# Side-chain replacements in a nanobody against a peptidase M15A domain

An aspartate on a helix of the target, a peptidase M15A C-terminal domain-containing protein, lay at the centre of the site, with glutamates nearby. All structures and changes in binding described here were computational predictions, and none was confirmed by measurement.

Target sequence: MQMDIEFMERLEDLRGAYDKPMPVTSGYRCSNHNASVSKTGPSGPHTTGKAVDIQVSGEDAHKLMTLALYHGFTGVGVRQRGPHQARFLHLDTLEADAKRPRPTLWSY

Starting nanobody: EVQLVESGGGLVQTGDSLRLSCAASGSISRYYSMAWFRQAPGKQRELVARVLSNGRTRYADFAKVRFTISRDTAKQTVYLQMSSLRPEDTAVYYCAVMVGINRYWGQGTQVTVSS

In silico complex, binder last:
Amino acid sequence: MQMDIEFMERLEDLRGAYDKPMPVTSGYRCSNHNASVSKTGPSGPHTTGKAVDIQVSGEDAHKLMTLALYHGFTGVGVRQRGPHQARFLHLDTLEADAKRPRPTLWSY
Amino acid sequence: EVQLVESGGGLVQTGDSLRLSCAASGSISRYYSMAWFRQAPGKQRELVARVLSNGRTRYADFAKVRFTISRDTAKQTVYLQMSSLRPEDTAVYYCAVMVGINRYWGQGTQVTVSS
């Protein structure tokens, strides 16, 4: 039970609306792995089962982000520089807390 | 606001078929999905099947063989065709529609399968 059920339902709705291949390049990360690959340490968004990274660029990223906002993805991280295969959107449904504003948009 | 009206439930015998319908009223954007859930006494509500805005379907494992979800987009209506019904399918069946961040529920329709 690594991914949140409600998150996965929302992601499936997004997938239906986007209606294109949506390669997930990162999903659930345990605390140790997340600390080793991310600035968010052992308690970052991917440790919650409510976050994914989707490989996407350009016009498709614009479409996917638009639909993600419509479907209630509250955290959006944008990486749209460098080689195409390295470009992605981070999408999560986390709620705001003392350390983490939501809804929010950031760039990498 | 979206309102849902389920119909088609009832008392049937083991092995029978039954078709549930759920019509959604109100103005809905083109990006909606519809689903059937069920809840037996003393159990948690569980997904039966869903149809996404692009027409793709998803089924719970118990439903994959015996149940078929379909949608009439023009009527904003979802159907659940249930076949080879068993006593363990006895439950209240709920229709749901997801529109953006909102989920709307019907009042449910009882399906009772006697042995």

Numbering is sequential along each chain, rather than by an antibody scheme. The central aspartate, target Asp13, initially engaged binder Ser33 and Arg50. Binder Arg58 and Arg103 paired with target Glu12 and Glu9, respectively, while the CDR1 loop reached target Leu67 and Tyr70. Each step modified the working design, the best so far, and was compared with it.

## 1. p.Gly100Ser/p.Arg103Tyr

In CDR3, Gly100 grazed target Tyr70 and His71, and Arg103 formed a salt bridge with target Glu9. The variant came out behind in the prediction and was dropped. It had no reliable binding pose; losing the charge pair may have contributed.

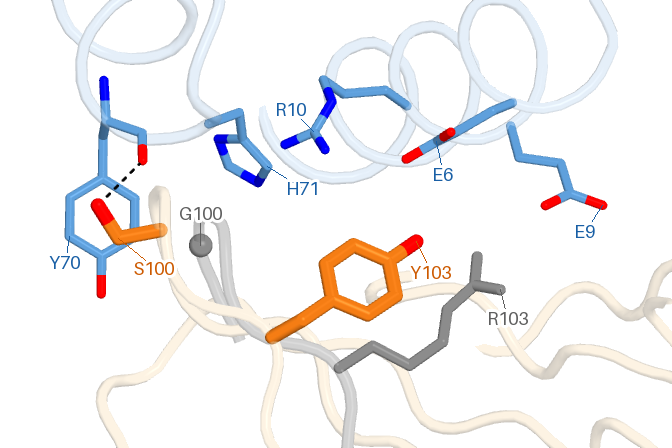
Replacements p.Gly100Ser/p.Arg103Tyr near target Glu9, Tyr70 and His71, with old side chains gray, new ones orange and target residues blue. In every panel, a dashed line is a polar contact in that particular model; only those that persist from model to model count as bonds in the text.

## 2. p.Met98Arg/p.Ile101Met

Both CDR3 residues made only marginal contact, Met98 with target Asp13 and Ile101 with target Tyr70, His71 and Gly72. The modelled interface improved, and this became the working design.

Arg98 lay against target Asp13 and formed salt bridges with target Glu6, Glu9 and Asp13, while the Met101 backbone hydrogen-bonded to target Arg10. The acidic cluster plausibly outweighed repulsion between Arg98 and target Arg10, although neither replacement was tested alone.

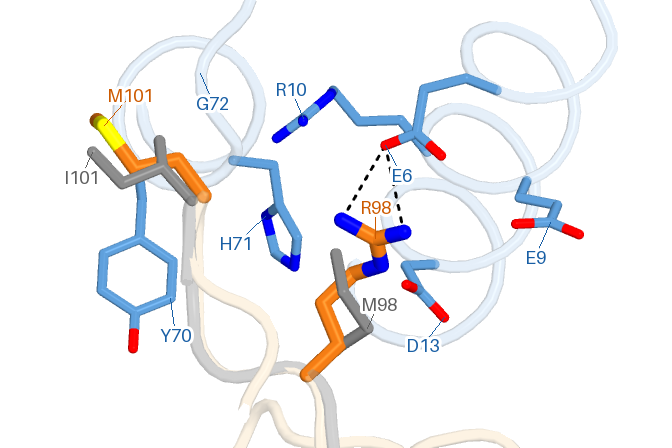
Replacements p.Met98Arg/p.Ile101Met near target Glu6, Glu9, Arg10 and Asp13.

## 3. p.Arg98Thr/p.Gly100Leu/p.Met101Phe

Arg98 engaged the target's acidic cluster, Gly100 skimmed target Arg10, Tyr70 and His71, and Met101 bonded to target Arg10 through its backbone. The predicted effect was strongly negative, and the set was discarded. The binder could not be placed reliably, perhaps because short, neutral threonine cannot replace arginine's salt bridges.

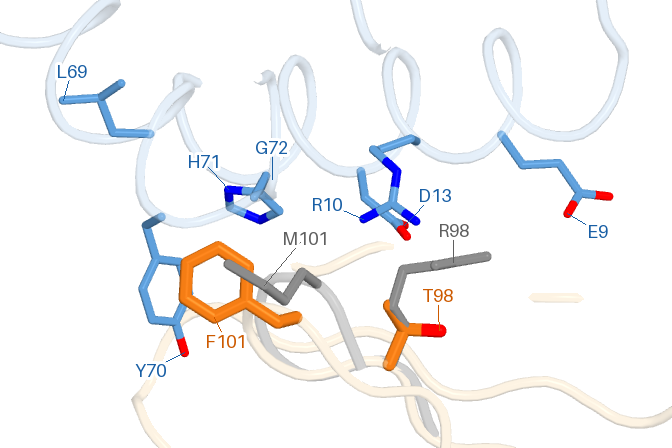
Replacements p.Arg98Thr/p.Met101Phe, overlaid on the earlier pose, near target Glu9, Arg10 and Asp13.

## 4. p.Ser53Asp/p.Arg98Glu/p.Gly100Asn

Ser53 in CDR2 hydrogen-bonded to the backbone of target Gly16 and Ala17, Arg98 faced the target's acidic cluster, and Gly100 made only glancing contact. The combination was predicted to be very harmful and was dropped. Its pose was uncertain, and added carboxylates were probably repelled by the acidic surface.

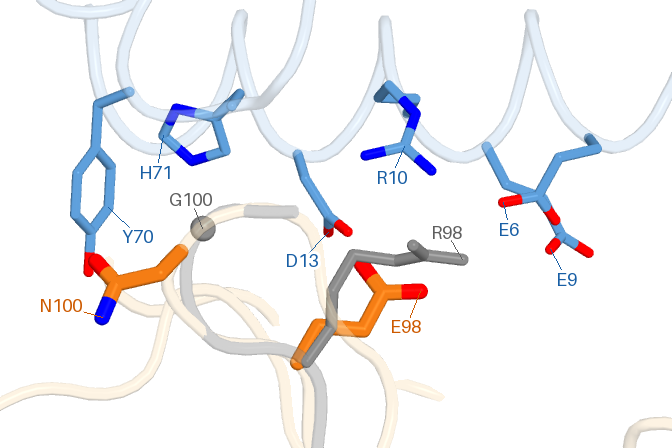
Replacements p.Arg98Glu/p.Gly100Asn, overlaid on the earlier pose, near target Glu6, Glu9 and Asp13.

## 5. p.Ser29Lys/p.Gly100Ile/p.Arg103Lys

Ser29 in CDR1 hydrogen-bonded to target Tyr70, which Gly100 brushed, and Arg103 paired with target Glu9. The variant fell far behind in the prediction and was set aside. No dependable pose emerged even though position 103 stayed positive, and the cause could not be assigned.

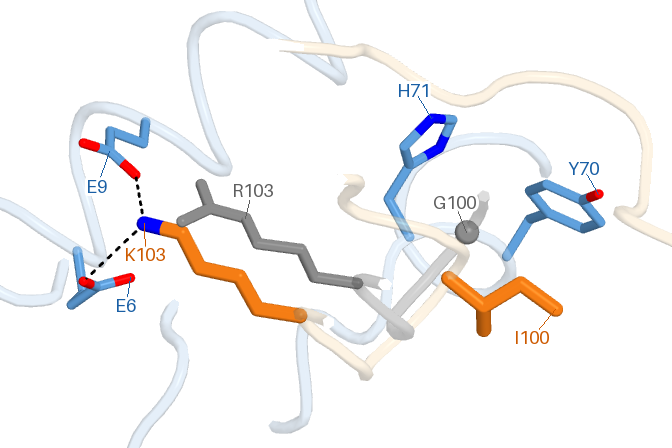
Replacements p.Gly100Ile/p.Arg103Lys near target Glu9, Tyr70 and His71.

## 6. p.Tyr32Phe/p.Ser33Thr/p.Ser53Ala

In CDR1, Tyr32 had no stable contact and Ser33 hydrogen-bonded to target Asp13; in CDR2, Ser53 bonded to the backbone of target Gly16 and Ala17. The predicted effect was positive, and all three replacements were carried forward.

Phe32 rested against target Tyr70 and His71, Thr33 kept the hydrogen bond while adding packing against target Asp13, and Ala53 contacted target Ala17. Binder Tyr31 exchanged its packing on target Ala17 and Leu67 for a backbone bond to target His71, and Ser29 lost its hydrogen bond. Binder Arg50 gained a salt bridge to target Glu9, and Asn54 a backbone bond to target Gly16. Closer nonpolar fit was a plausible shared cause.

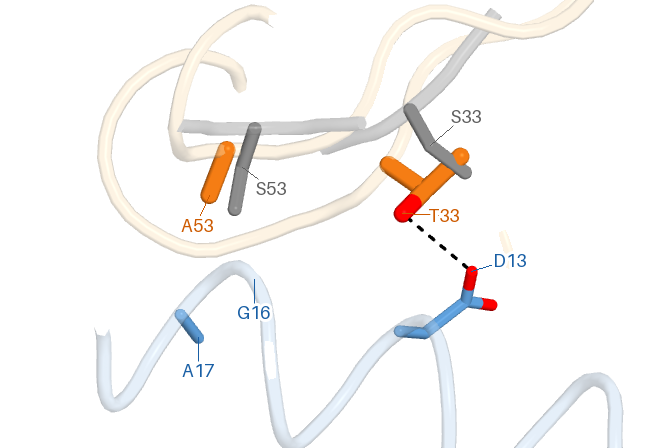
Replacements p.Ser33Thr/p.Ser53Ala near target Asp13, Gly16 and Ala17.

## 7. p.Tyr31Phe/p.Leu52Ile/p.Gly100Ile

The Tyr31 backbone bonded to target His71, Leu52 in CDR2 covered target Glu12 and Gly16, and the Gly100 backbone now bonded to target Arg10 and Tyr70. The modelled interface deteriorated sharply, and the variant was dropped. Its placement was unresolved; isoleucine, which branches close to the backbone, may have fitted poorly at either position.

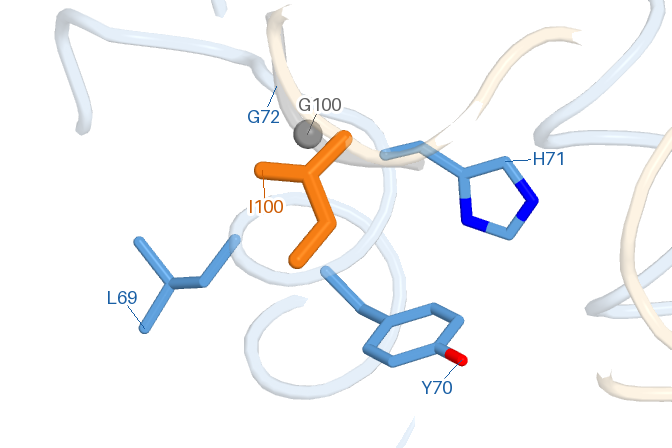
Replacement p.Gly100Ile near target Tyr70, His71 and Gly72.

## 8. p.Phe32Tyr/p.Asn54Tyr

Phe32 lay against target Tyr70 and His71, while Asn54 in CDR2 contacted and hydrogen-bonded to target Gly16 and Asp19. The pair was predicted to be very harmful and was not kept. No trustworthy pose remained. Tyr32 had made no stable contact earlier, and a large ring at 54 probably could not reproduce asparagine's compact polar fit.

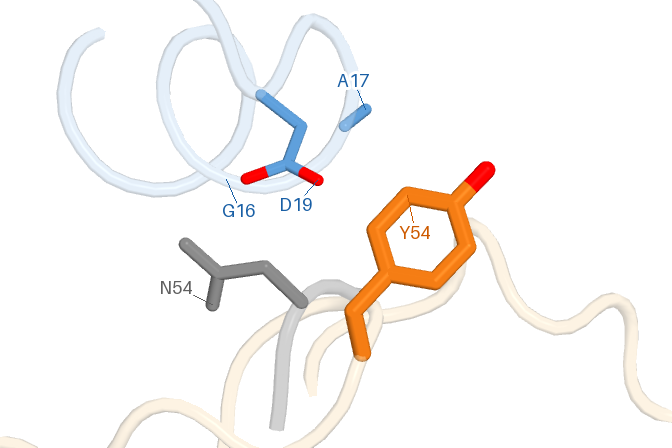
Replacement p.Asn54Tyr near target Gly16, Ala17 and Asp19.

## 9. p.Asn54Leu/p.Gly100Val/p.Met101Gln

Asn54 bonded to target Gly16 and Asp19, Gly100 bonded to target Arg10 and Tyr70, and Met101 now rested on target Thr74. This variant came out far behind in the prediction and was discarded. Its pose was unreliable. One possible cause was that leucine, though similar to asparagine in size, has no side-chain hydrogen-bond donor.

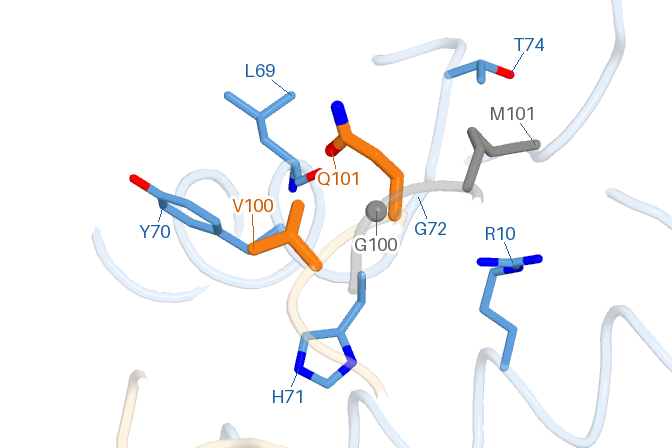
Replacements p.Gly100Val/p.Met101Gln, overlaid on the earlier pose, near target Arg10, Tyr70 and Thr74.

## 10. p.Tyr31Gly/p.Leu52Phe

Tyr31 made a backbone bond to target His71, and Leu52 sat over target Glu12 and Gly16. The predicted effect was strongly negative, so the working design stood. No clear binding mode was found. Glycine may have loosened CDR1, or phenylalanine may have crowded the target helix.

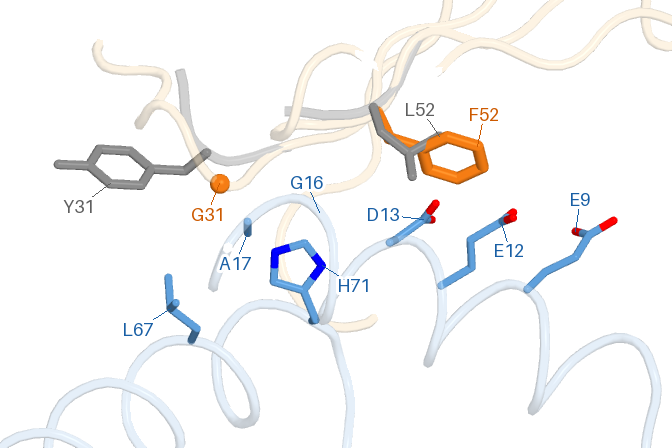
Replacements p.Tyr31Gly/p.Leu52Phe, overlaid on the earlier pose, near target Glu12, Gly16 and His71.

## 11. p.Ser29Phe/p.Tyr31Ile

In CDR1, Ser29 no longer had a stable partner, and Tyr31 held target His71 through its backbone. The variant came out ahead in the prediction and became the working design.

Ile31 preserved that bond and added packing against target Leu67 and Tyr70, whereas Phe29 made no lasting contact. The fit of an aliphatic side chain to this nonpolar patch was the likelier explanation, though it was not isolated.

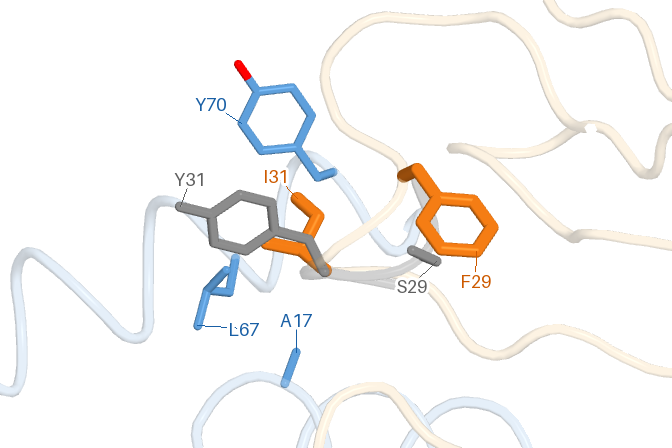
Replacements p.Ser29Phe/p.Tyr31Ile near target Ala17, Leu67 and Tyr70.

## 12. p.Phe32Val/p.Gly100Pro

Phe32 lay against target Tyr70 and His71, and the Gly100 backbone bonded to target Arg10 and Tyr70. The modelled interface deteriorated markedly, and both replacements were dropped.

Val32 scarcely reached the two target rings. Pro100 kept the bond to target Arg10 and leaned on target Tyr70 but lost the backbone bond to it, consistent with proline's lack of an amide hydrogen. Either loss could have mattered.

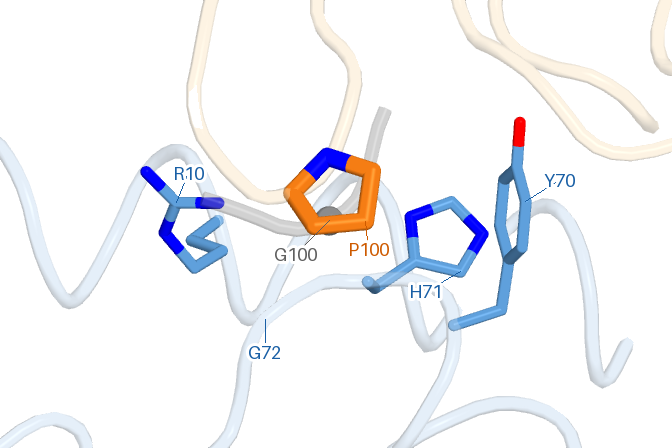
Replacement p.Gly100Pro near target Arg10, Tyr70 and His71.

## 13. p.Arg56Lys/p.Gly100Arg

Arg56 in CDR2 had no stable contact, while Gly100 made its backbone bonds to target Arg10 and Tyr70. The pair was predicted to be harmless but offered no clear gain, so it was not adopted.

Lys56 likewise stayed unengaged. Arg100 retained both bonds and lay along target Tyr70, suggesting that this position could accept a long side chain if the backbone contacts survived.

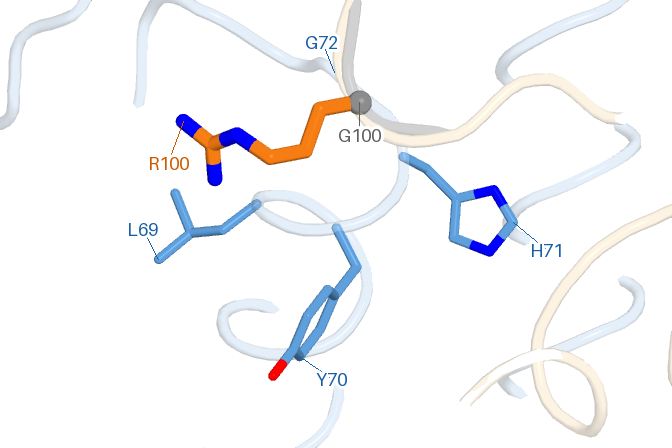
Replacement p.Gly100Arg near target Tyr70, His71 and Gly72.

## 14. p.Phe32Leu/p.Val99Asn/p.Arg103Lys

Phe32 contacted target Tyr70 and His71, Val99 in CDR3 grazed target Tyr70, and Arg103 by now had no stable partner. The predicted effect was negative, and the working design was retained.

Leu32 and Asn99 made only slight contact, and Lys103 none that lasted. Binder Leu52 and Met101 gained packing on target Asp13 and Pro103, respectively. However, the Arg98 salt bridge to target Asp13 disappeared, as did backbone bonds from Asn54 to target Gly16 and from Gly100 to target Arg10. Reduced packing at 32 may have let the binder shift.

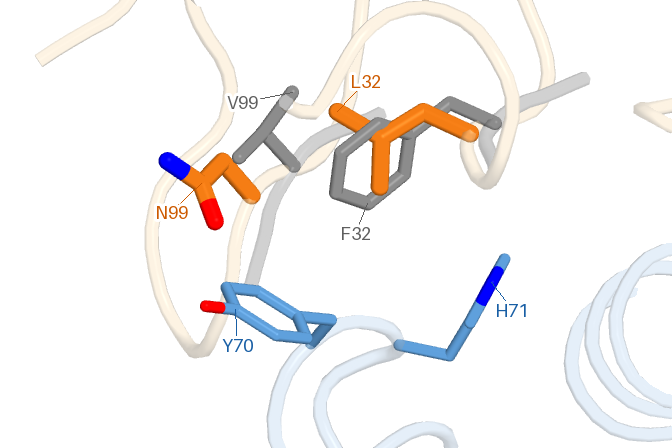
Replacements p.Phe32Leu/p.Val99Asn near target Tyr70 and His71.

## 15. p.Thr33Val/p.Arg50Pro

Thr33 hydrogen-bonded to target Asp13, and Arg50 in CDR2 now formed salt bridges with target Glu12 and Asp13. The variant was far behind in the prediction and was discarded. It lacked a credible pose, probably because neither new side chain could bond to a carboxylate; proline may also have distorted the binder.

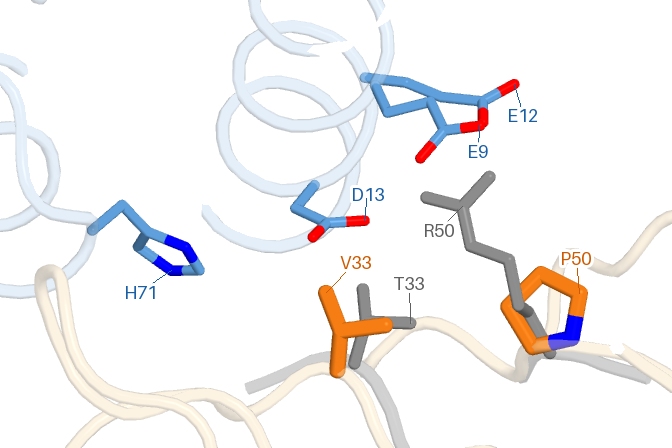
Replacements p.Thr33Val/p.Arg50Pro, overlaid on the earlier pose, near target Glu12 and Asp13.

## 16. p.Ala53Asp/p.Arg58His

In CDR2, Ala53 touched target Ala17, and Arg58 lay against target Glu12 in a salt bridge. The replacements were predicted to be very harmful and were dropped. The pose was again uncertain. Aspartate probably suited the nonpolar contact poorly, and histidine, shorter and mostly neutral, was an unlikely substitute for arginine.

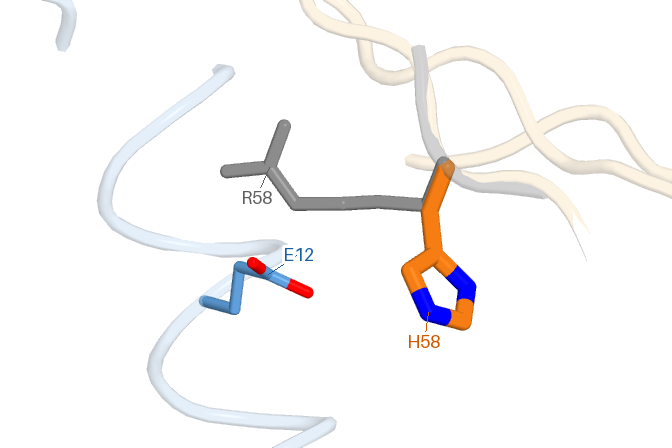
Replacement p.Arg58His, overlaid on the earlier pose, near target Glu12.

## 17. p.Phe32His/p.Arg103Glu

Phe32 spanned target Tyr70 and His71, while Arg103 had no persistent contact. The modelled interface deteriorated greatly, and neither replacement was kept.

His32 contacted only target Tyr70, and Glu103 found no partner. The smaller, more polar ring may have packed less well, and the charge reversal may have been unfavorable near an acidic surface even without direct contact.

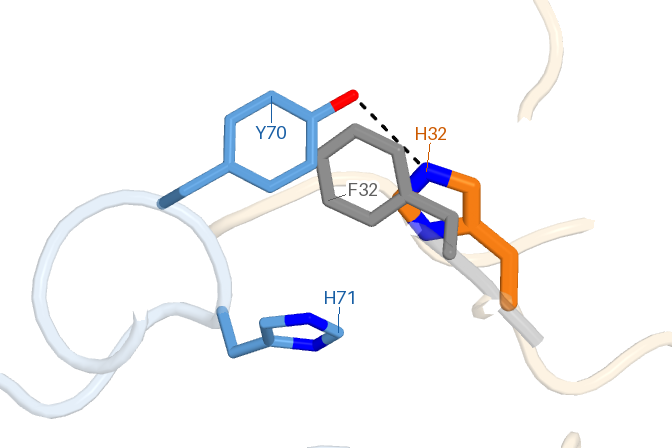
Replacement p.Phe32His near target Tyr70 and His71.

## 18. p.Ile31Tyr/p.Arg98Glu

Ile31 lay against target Leu67 and Tyr70 and bonded to target His71, while Arg98 now rested against target Arg10 and paired with target Asp13. The predicted effect was strongly negative, and the variant was dropped. It could not be positioned reliably. Since earlier working designs had tolerated Tyr31, repulsion between Glu98 and the target's carboxylates was the likelier cause.

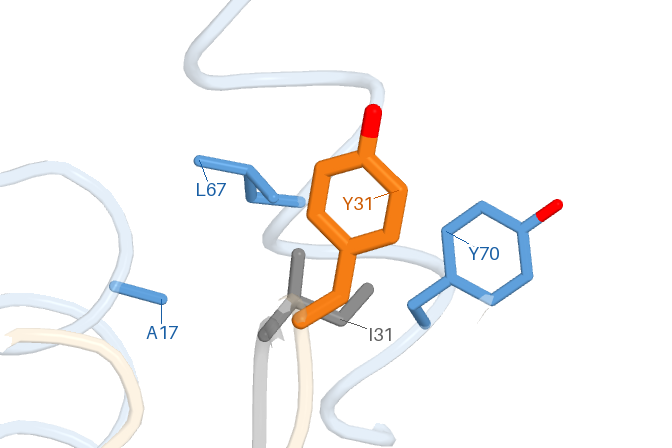
Replacement p.Ile31Tyr near target Ala17, Leu67 and Tyr70.

## 19. p.Arg98Tyr/p.Gly100Lys

Arg98 paired with target Asp13, and the Gly100 backbone bonded to target Arg10 and Tyr70. The variant came out far behind in the prediction and was not adopted.

Tyr98 had no stable contact. Lys100 lay along target Tyr70 and kept that backbone bond but lost the one to target Arg10, while binder Met101 moved from target Thr74 to Arg10. Because a long basic residue at 100 had been tolerated in step 13, the missing salt bridge was the stronger suspect.

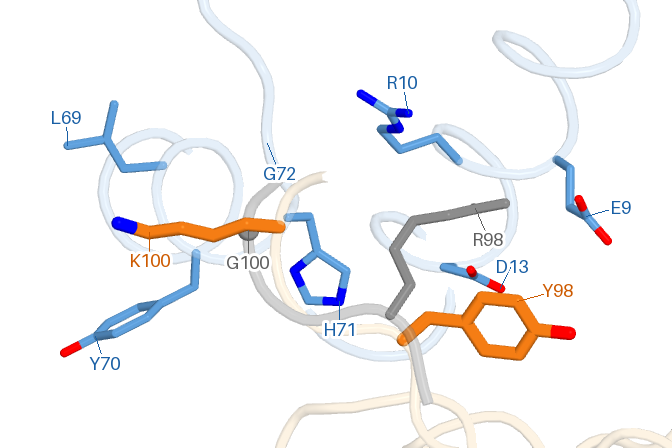
Replacements p.Arg98Tyr/p.Gly100Lys near target Arg10, Asp13 and Tyr70.

## What the predictions favored at this site

The best design came from step 11 and carried p.Ser29Phe/p.Tyr31Ile/p.Tyr32Phe/p.Ser33Thr/p.Ser53Ala/p.Met98Arg/p.Ile101Met. It came out far ahead of the starting nanobody in the prediction, with a confidently modelled interface.

Final nanobody: EVQLVESGGGLVQTGDSLRLSCAASGSIFRIFTMAWFRQAPGKQRELVARVLANGRTRYADFAKVRFTISRDTAKQTVYLQMSSLRPEDTAVYYCAVRVGMNRYWGQGTQVTVSS

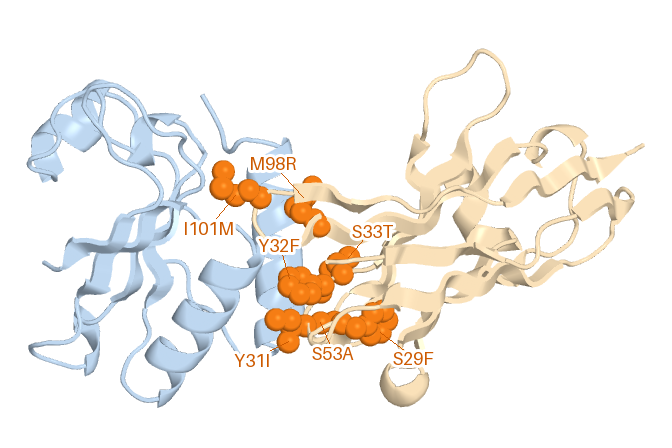
The final complex, with the target pale blue, the binder pale orange and side chains differing from the start shown as orange spheres.

Because replacements were always grouped, preferences at single positions remained inferences. Against target Glu12 and Asp13, the predictions favored arginines at binder positions 50, 58 and 98, with a small hydroxyl side chain, Thr33, bonding to the aspartate. Around target Gly16, Ala17 and Asp19, they favored binder Leu52, a small Ala53 and the hydrogen-bonding amide of Asn54.

At target Leu67, Tyr70 and His71, the preferred binder residues were aliphatic Ile31 and aromatic Phe32. Binder Met101 supplied packing on target Thr74. Position 100 appeared to depend on backbone bonds to target Arg10 and Tyr70, which both glycine and arginine preserved.

The predictions argued against acidic residues at binder positions 53, 98 and 103, removal of the arginines facing the acidic helix, smaller or more polar residues at 32, loss of the amide at 54, and proline or β-branched residues at 100.